User: The target is the phage head closure protein from Bacillota, possibly one domain of it: MIYKRPIAIEKLNLETEKWEDYLPLVHSNVNKSKGDSEYLNAGALQNKSEKVFKVRYNPMLKAIDGNTQLYRIIFDGQNYNIVGYDDFEERHQEVRLLGVR

The starting binder is a nanobody, numbered sequentially: QVQLQESGGGLVQPGSSLRLSCAASGFTDDDYFLHWVRQAPGKGPEWVSSINMRRGYKNYATSVKGRFSISRDNPSKTLYLQMNSLRPEDSAVYYCARFNQGDLSRNEPALDYRGQGTQVTVSS

Backbone model:
């Protein structure tokens, strides 16, 4: 897998109520999310705002699992809310983050 | 103007259920997440659950998954948190909040709207 697209991951500090650097530079492979039946209500709405960010495993990424709304992705000047974390069979090789705008 | 108002807290015994409500008013956009955050005395705030009000994406903290259920009612613009199998550790003030979703600036607060909170006390 080639990881050429830079992203940043920020963490919300609930005590200070500020977004802070968490992983300020991560190289990713970015794809549109494929339409699946769970997200296709009218067909036209779902294609503008979902991306899959594939990144090499890093132990700091594990904190996102089960805490996705405390983290966000910055990609190409845009904020993406993380709604999915997948470490395939817990192999610690590649993590897939589903981001929505 | 935007306002969030929580209700439904109370004093209950362990194993009981409660349903919290959050009434949202003044929002002109309909594609945003609302979050439940709780804070126990002497502890830092803890994120509990979130839902996207239009698209319905739901997420839960590991500590509440399987016991709590988040939902919304779009006509009334109301967010709910159904809390089942309550434990003393769930005792806290529960807040409904919106996180800043579209601003790249870090100079602004990450929580742009927050309610006053509702107290939940789970005690034997």
């Amino acid at each position: 897998m080639i990881y050429k697209r830079p992203i940043a991951i920020e963490k919300l500090n609930l005590e200070t109520e500020k977004w802070e650097d968490y992983l300020p530079l991560v190289h990713s492979n970015v794809n549109k999310s494929k339409g699946d039946s769970e997200y296709l209500n009218a067909g036209a709405l779902q294609n503008k705002s979902e991306k899959v960010f594939k990144v090499r495993y890093n132990p700091m990424l594990k904190a996102i699992d089960g805490n996705t709304q405390l983290y966000r992705i910055i990609f190409d000047g845009q904020n993406y809310n993380i709604v999915g974390y997948d470490d395939f069979e817990e192999r610690h090789q590649e993590v897939r983050l589903l981001g929505v705008r | 103007q935007v306002q969030l108002q929580e209700s439904g807290g109370g004093l209950v015994q362990p194993g009981s259920s409660l349903r919290l409500s959050c009434a949202a008013s003044g929002f002109t956009d309909d594609d945003y997440f609302l979050h439940w955050v709780r804070q126990a005395p002497g502890k830092g705030p803890e994120w509990v659950s979130s839902i996207n009000m239009r698209r319905g994406y739901k997420n839960y903290a590991t500590s509440v998954k399987g016991r709590f259920s988040i939902s919304r009612d779009n006509p009334s613009k109301t967010l709910y948190l159904q809390m089942n199998s309550l434990r003393p550790e769930d005792s806290a003030v529960y807040y409904c909040a919106r996180f800043n979703q579209g601003d790249l600036s870090r100079n602004e607060p990450a929580l742009d709207y927050r309610g006053q909170g509702t107290q939940v006390t789970v005690s034997s």

Reply: All structures and effects on binding here are computed predictions, presumably reasonable but not measured.

User: If the R55E variant is made, does it lose grip on the target?

Reply: Yes, its predicted grip loosens, so the starting design remains the baseline. Arg55, in the binder's CDR2 loop, hydrogen-bonds to target Ser49 and the backbone of target Arg101. With glutamate, no reliable binding arrangement emerges, perhaps because its side chain cannot donate those bonds.

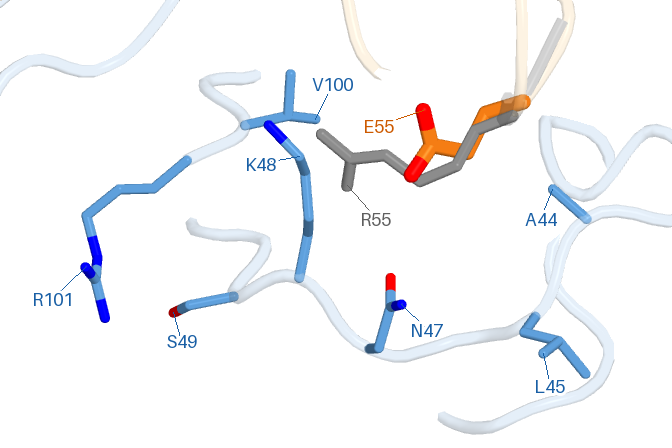
R55E is shown near target Ser49 and Arg101, with the old side chain gray, the new one orange and target residues blue. Here and below, any dashes link polar atoms that lie close in one sampled model; the discussion ignores those that don't recur across predictions.

User: Rate L111I: helps, hurts, or neutral?

Reply: It helps predicted binding and becomes the baseline. In CDR3, Leu111 rests against target Leu12 and Glu17, while isoleucine, which branches closer to the backbone, keeps only Glu17. The contacts do not explain the gain.

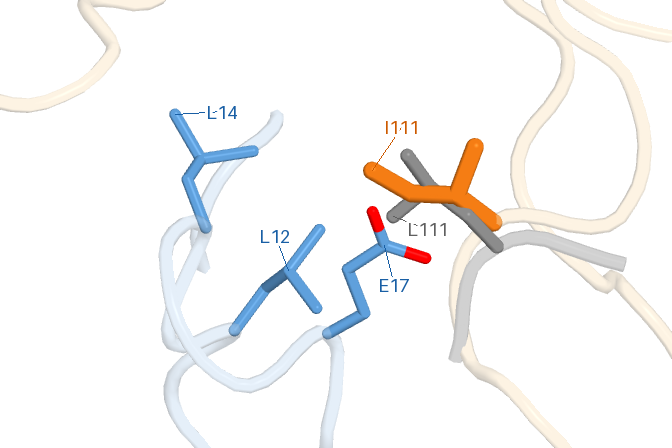
L111I is shown beside target Leu12, Leu14 and Glu17.

User: Tag the F33L/R55M variant: better, worse, or tie.

Reply: Far worse, by prediction. Phe33 in CDR1 lies against target Gln69, Asn81, Val83 and Val100, whereas the smaller leucine only grazes Gln69. Met55 loses the bond to target Arg101. Binder Tyr57 also releases target Glu50 and Val100, and binder Thr62 loses its backbone bond to target Gly66. Either mutation could be responsible.

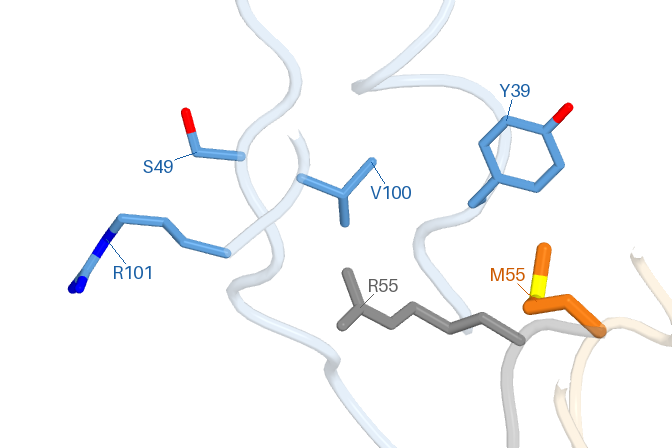
R55M is shown near target Ser49, Val100 and Arg101.

User: If the baseline acquires Y57W/N107P, which way does binding move?

Reply: Probably nowhere; the prediction stays flat and the baseline stands. In CDR2, Trp57 touches target Glu50 and Val100 but lacks tyrosine's hydrogen bond to Glu50 and contact with Val83. In CDR3, Asn107 only brushes target Lys18, while proline settles against target Trp19 and Arg72. The binder's Thr62 bond and Ala110's contact with target Leu12 disappear, so gains and losses may cancel.

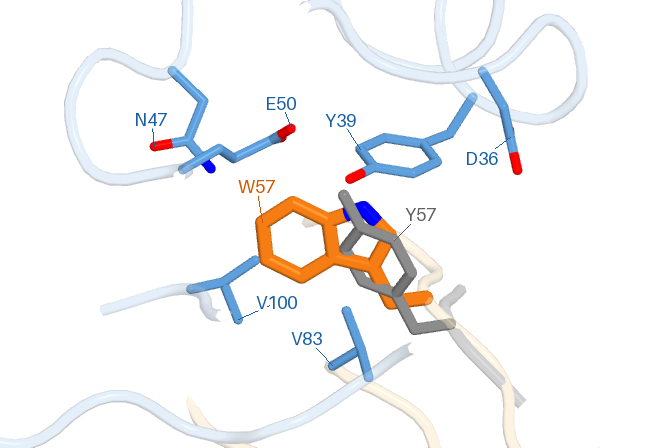
Y57W is shown with target Glu50, Val83 and Val100.

User: Is R55N/R106F an upgrade?

Reply: No, a large predicted downgrade, with no dependable docking. Arg106 in CDR3 forms salt bridges with target Glu10 and Asp21 and leans on Trp19. Phenylalanine cannot pair with those acids, and Asn55 may be too short to reach target Arg101.

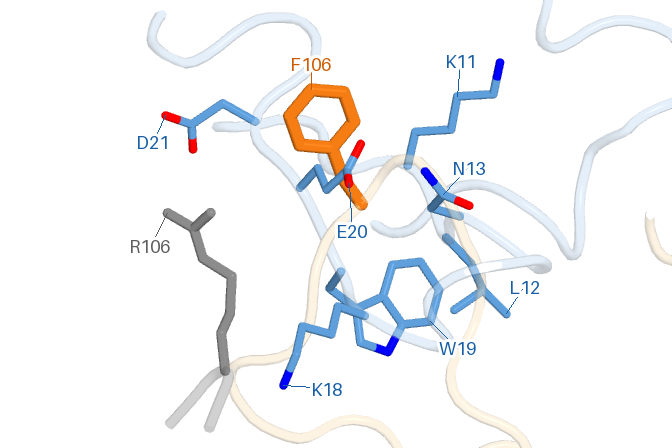
R106F is overlaid on the baseline pose near target Trp19, Glu20 and Asp21.

User: Would the F33Y/F99R variant lose grip?

Reply: Yes, its grip is expected to loosen. Tyr33 keeps target Gln69 and Asn81 but loses Val83 and Val100. In CDR3, Arg99 trades phenylalanine's contact with target Leu12 for Trp19, adding hydrogen bonds to Asn81 and the Gln69 backbone. Binder Thr62 loses its bond too. The new polar contacts apparently cannot replace the lost hydrophobic ones.

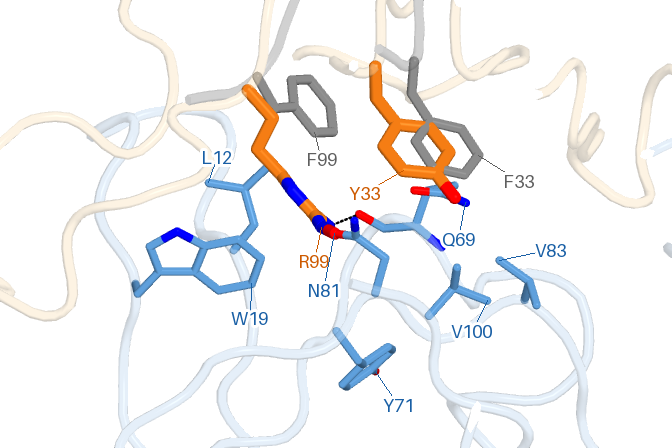
F33Y/F99R is shown among target Leu12, Trp19, Gln69 and Asn81.

User: Does S50Q/G102Y help, hurt, or make no difference?

Reply: It hurts modelled binding. Ser50 in CDR2 sits against target Gln69, which the longer glutamine hardly touches. Tyr102 in CDR3 skims target Asn79, as glycine does, and Arg101. Binder Leu104 gains target Gln78, but binder Phe33 and His35 lose Gln69, and Phe33 loses target Val100. Added bulk may be displacing them.

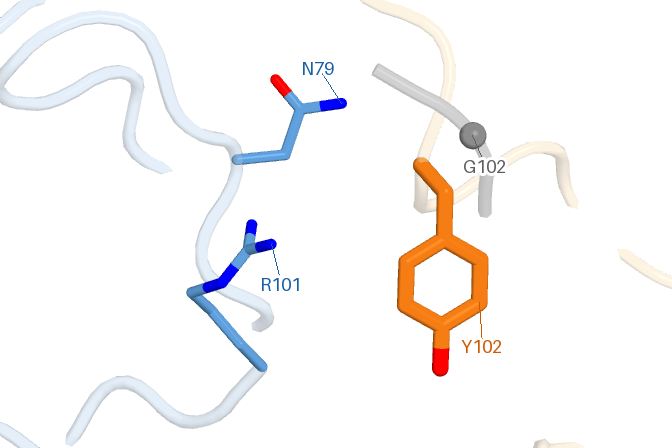
G102Y is shown beside target Asn79 and Arg101.

User: Better, worse, or tie for R106Q?

Reply: A predicted tie, so the baseline keeps arginine. Glutamine gives up the salt bridges to target Glu10 and Asp21 and the contact with Trp19, making no lasting contact itself. Those interactions therefore seem dispensable.

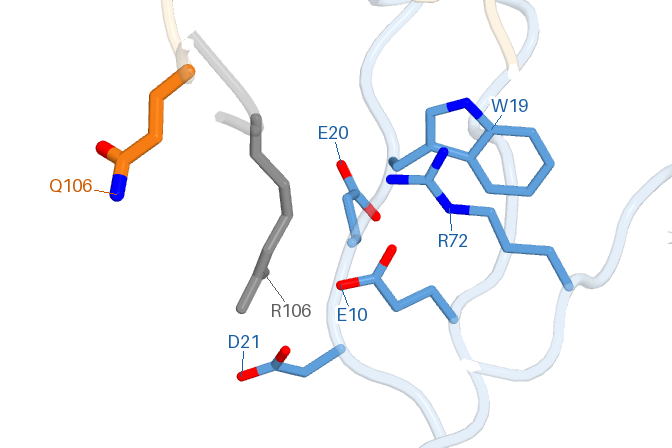
R106Q is shown with target Glu10, Trp19 and Asp21.

User: Suppose the baseline acquires G102R/R106Y. Where does binding go?

Reply: Sharply downward, by prediction, with no trustworthy pose. A long, charged side chain replaces Gly102 beside target Asn79, and an aromatic ring replaces Arg106 by the target's acids. Since glutamine is tolerated at 106, lost salt bridges alone are an unlikely explanation.

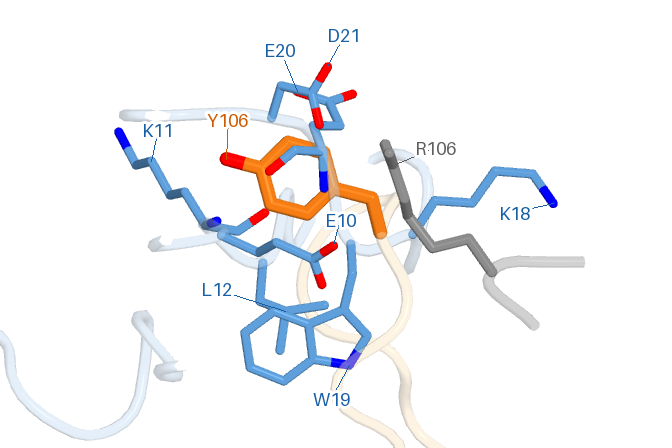
R106Y is overlaid on the baseline pose near target Glu10, Trp19 and Asp21.

User: Is S50N/I111L an upgrade?

Reply: No, a steep computed downgrade that leaves the binder's placement uncertain. Ser50 contacts target Gln69, and Ile111 contacts target Glu17. The starting design docks with Leu111 and differs from this variant only at 50, suggesting that asparagine fits poorly where the small serine sits.

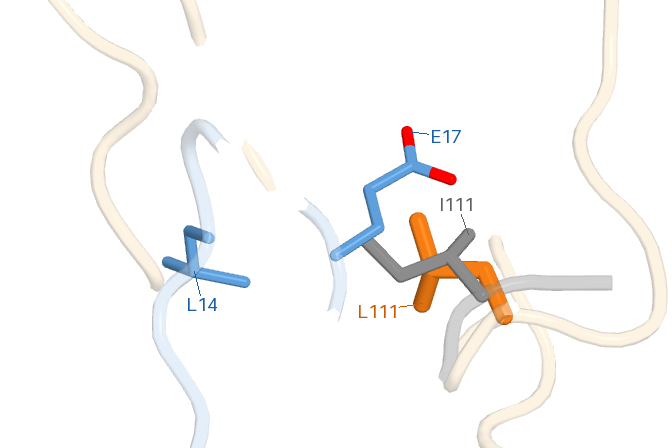
I111L is shown beside target Leu14 and Glu17.

User: Would Y57I/R106I loosen the binder's grip?

Reply: Yes, the predicted grip loosens greatly, and no convincing complex forms. Ile57 lacks the hydroxyl that bonds to target Glu50 and the ring that covers Val83 and Val100. Ile106 puts a hydrocarbon where arginine meets the target's acids. Their effects cannot be separated.

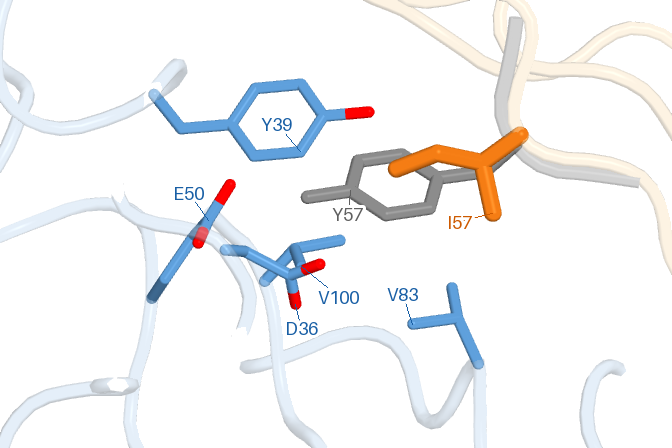
Y57I is overlaid on the baseline pose near target Glu50, Val83 and Val100.

User: Rate R106W/I111R: helps, hurts, or neutral?

Reply: It hurts badly in the prediction. Tryptophan replaces the salt-bridging Arg106 with a bulky ring. Arg111 could in principle pair with target Glu17, which isoleucine touches, but there is no reliable pose to support that.

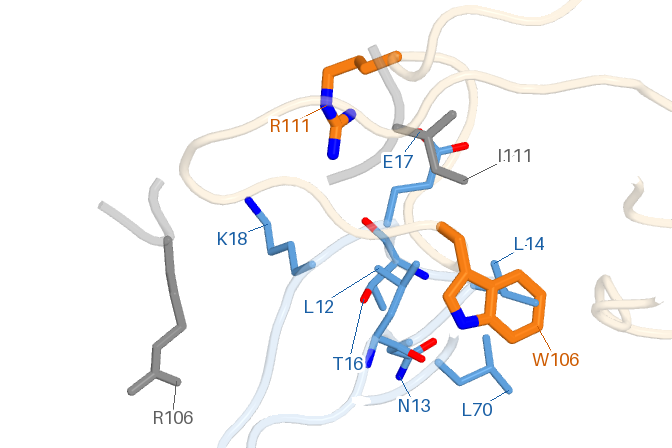
R106W/I111R is overlaid on the baseline pose near target Leu12, Glu17 and Lys18.

User: Tag A110Y: better, worse, or tie.

Reply: Far worse as modelled, with no settled binding mode. Ala110 in CDR3 nestles against target Leu12, Lys18 and Trp19, and its backbone hydrogen-bonds to that of target Glu17. Such a close approach probably leaves no room for tyrosine.

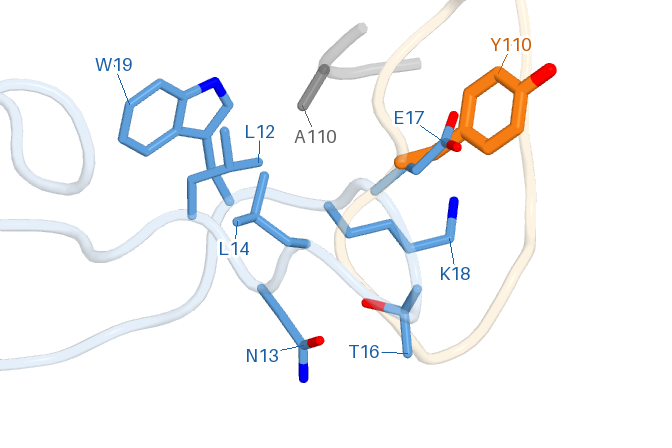
A110Y is overlaid on the baseline pose among target Leu12, Glu17, Lys18 and Trp19.

User: With R106V/I111T added to the baseline, which direction does binding move?

Reply: Most likely far downward, as the prediction yields no credible docking. Valine cannot make Arg106's salt bridges, and threonine puts a smaller, polar side chain where Ile111 meets target Glu17. Either may contribute.

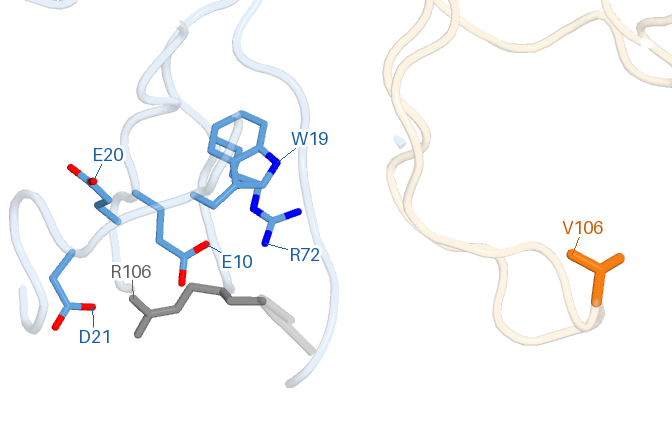
R106V is overlaid on the baseline pose near target Glu10, Trp19 and Asp21.

User: Is R106F alone an upgrade?

Reply: No, a severe predicted downgrade, without a dependable pose. Both phenylalanine and the tolerated glutamine forfeit the bridges to target Glu10 and Asp21, so the likely problem is a hydrophobic group beside this charged patch. That also fits the paired variants carrying tyrosine, isoleucine, tryptophan or valine here.

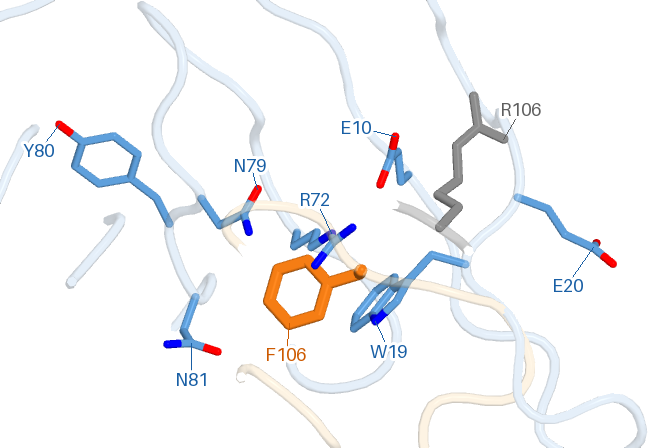
R106F is overlaid on the baseline pose near target Glu10, Trp19 and Arg72.

User: If the K58I/P109K variant is made, does it lose grip?

Reply: No, its predicted grip tightens, and it becomes the baseline. Neither lysine nor isoleucine at CDR2 position 58 holds a target contact, and Lys109 in CDR3, like proline, only grazes target Glu17. Charge attraction might help, but the contacts do not account for the gain.

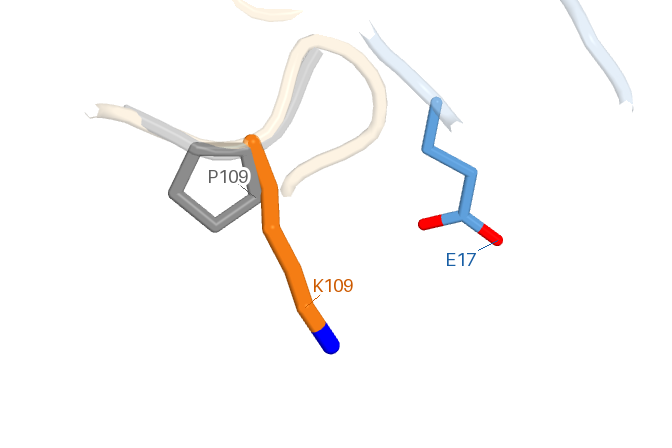
P109K is shown beside target Glu17.

User: Rate G102A/L104G: helps, hurts, or neutral?

Reply: It helps computed binding, and both mutations are kept. Gly102 only brushes target Asn79, whereas Ala102 hydrogen-bonds to it through the binder's backbone. Gly104 gives up leucine's contact with target Gly77 and skims Asn79. Binder Phe99 gains target Leu14, and the backbone of binder Asn100 bonds to target Trp19 and Arg72. Relocating the flexible glycine may let CDR3 settle closer.

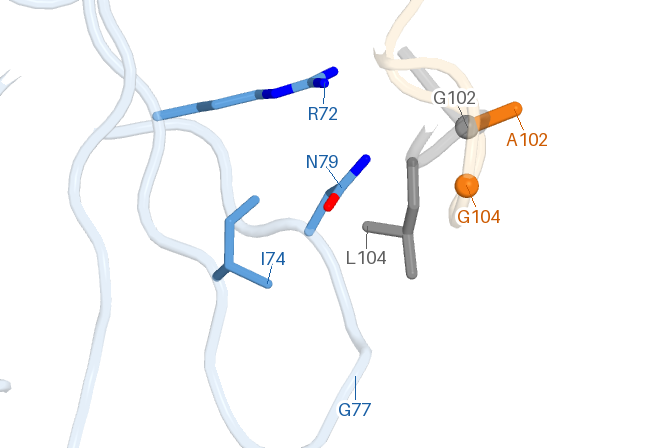
G102A/L104G is shown near target Arg72, Gly77 and Asn79.

User: Which design is best overall?

Reply: The one carrying K58I/G102A/L104G/P109K/L111I, which has a confidently modelled interface and is predicted to bind far better than the start: QVQLQESGGGLVQPGSSLRLSCAASGFTDDDYFLHWVRQAPGKGPEWVSSINMRRGYINYATSVKGRFSISRDNPSKTLYLQMNSLRPEDSAVYYCARFNQADGSRNEKAIDYRGQGTQVTVSS

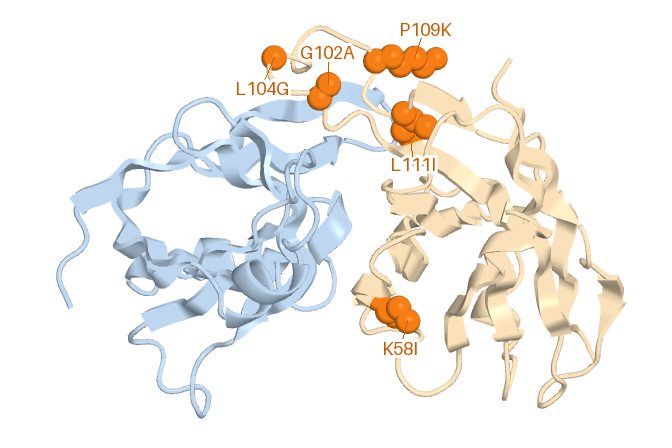
The final complex shows the target in pale blue and the binder in pale orange, with mutated side chains as orange spheres.

User: What does this target want from a binder?

Reply: The predictions favor aromatic side chains over target Val83 and Val100: phenylalanine at binder position 33 and tyrosine, or possibly tryptophan, at 57. Binder His35, Trp47 and a small Ser50 surround target Gln69, while Arg55 reaches the backbone of target Arg101.

In CDR3, they favor Phe99 against target Leu12 and Leu14, and the small pair Ala102 and Gly104, with backbone bonds from the loop to target Trp19, Arg72 and Asn79. Binder Ala110 and Ile111 sit against target Glu17, with which Lys109 forms a salt bridge in the final design. Position 106 suits a polar side chain, arginine or glutamine.

They disfavor hydrophobic residues at 106, a large ring at 110 and an acid at 55, and probably larger side chains at 50.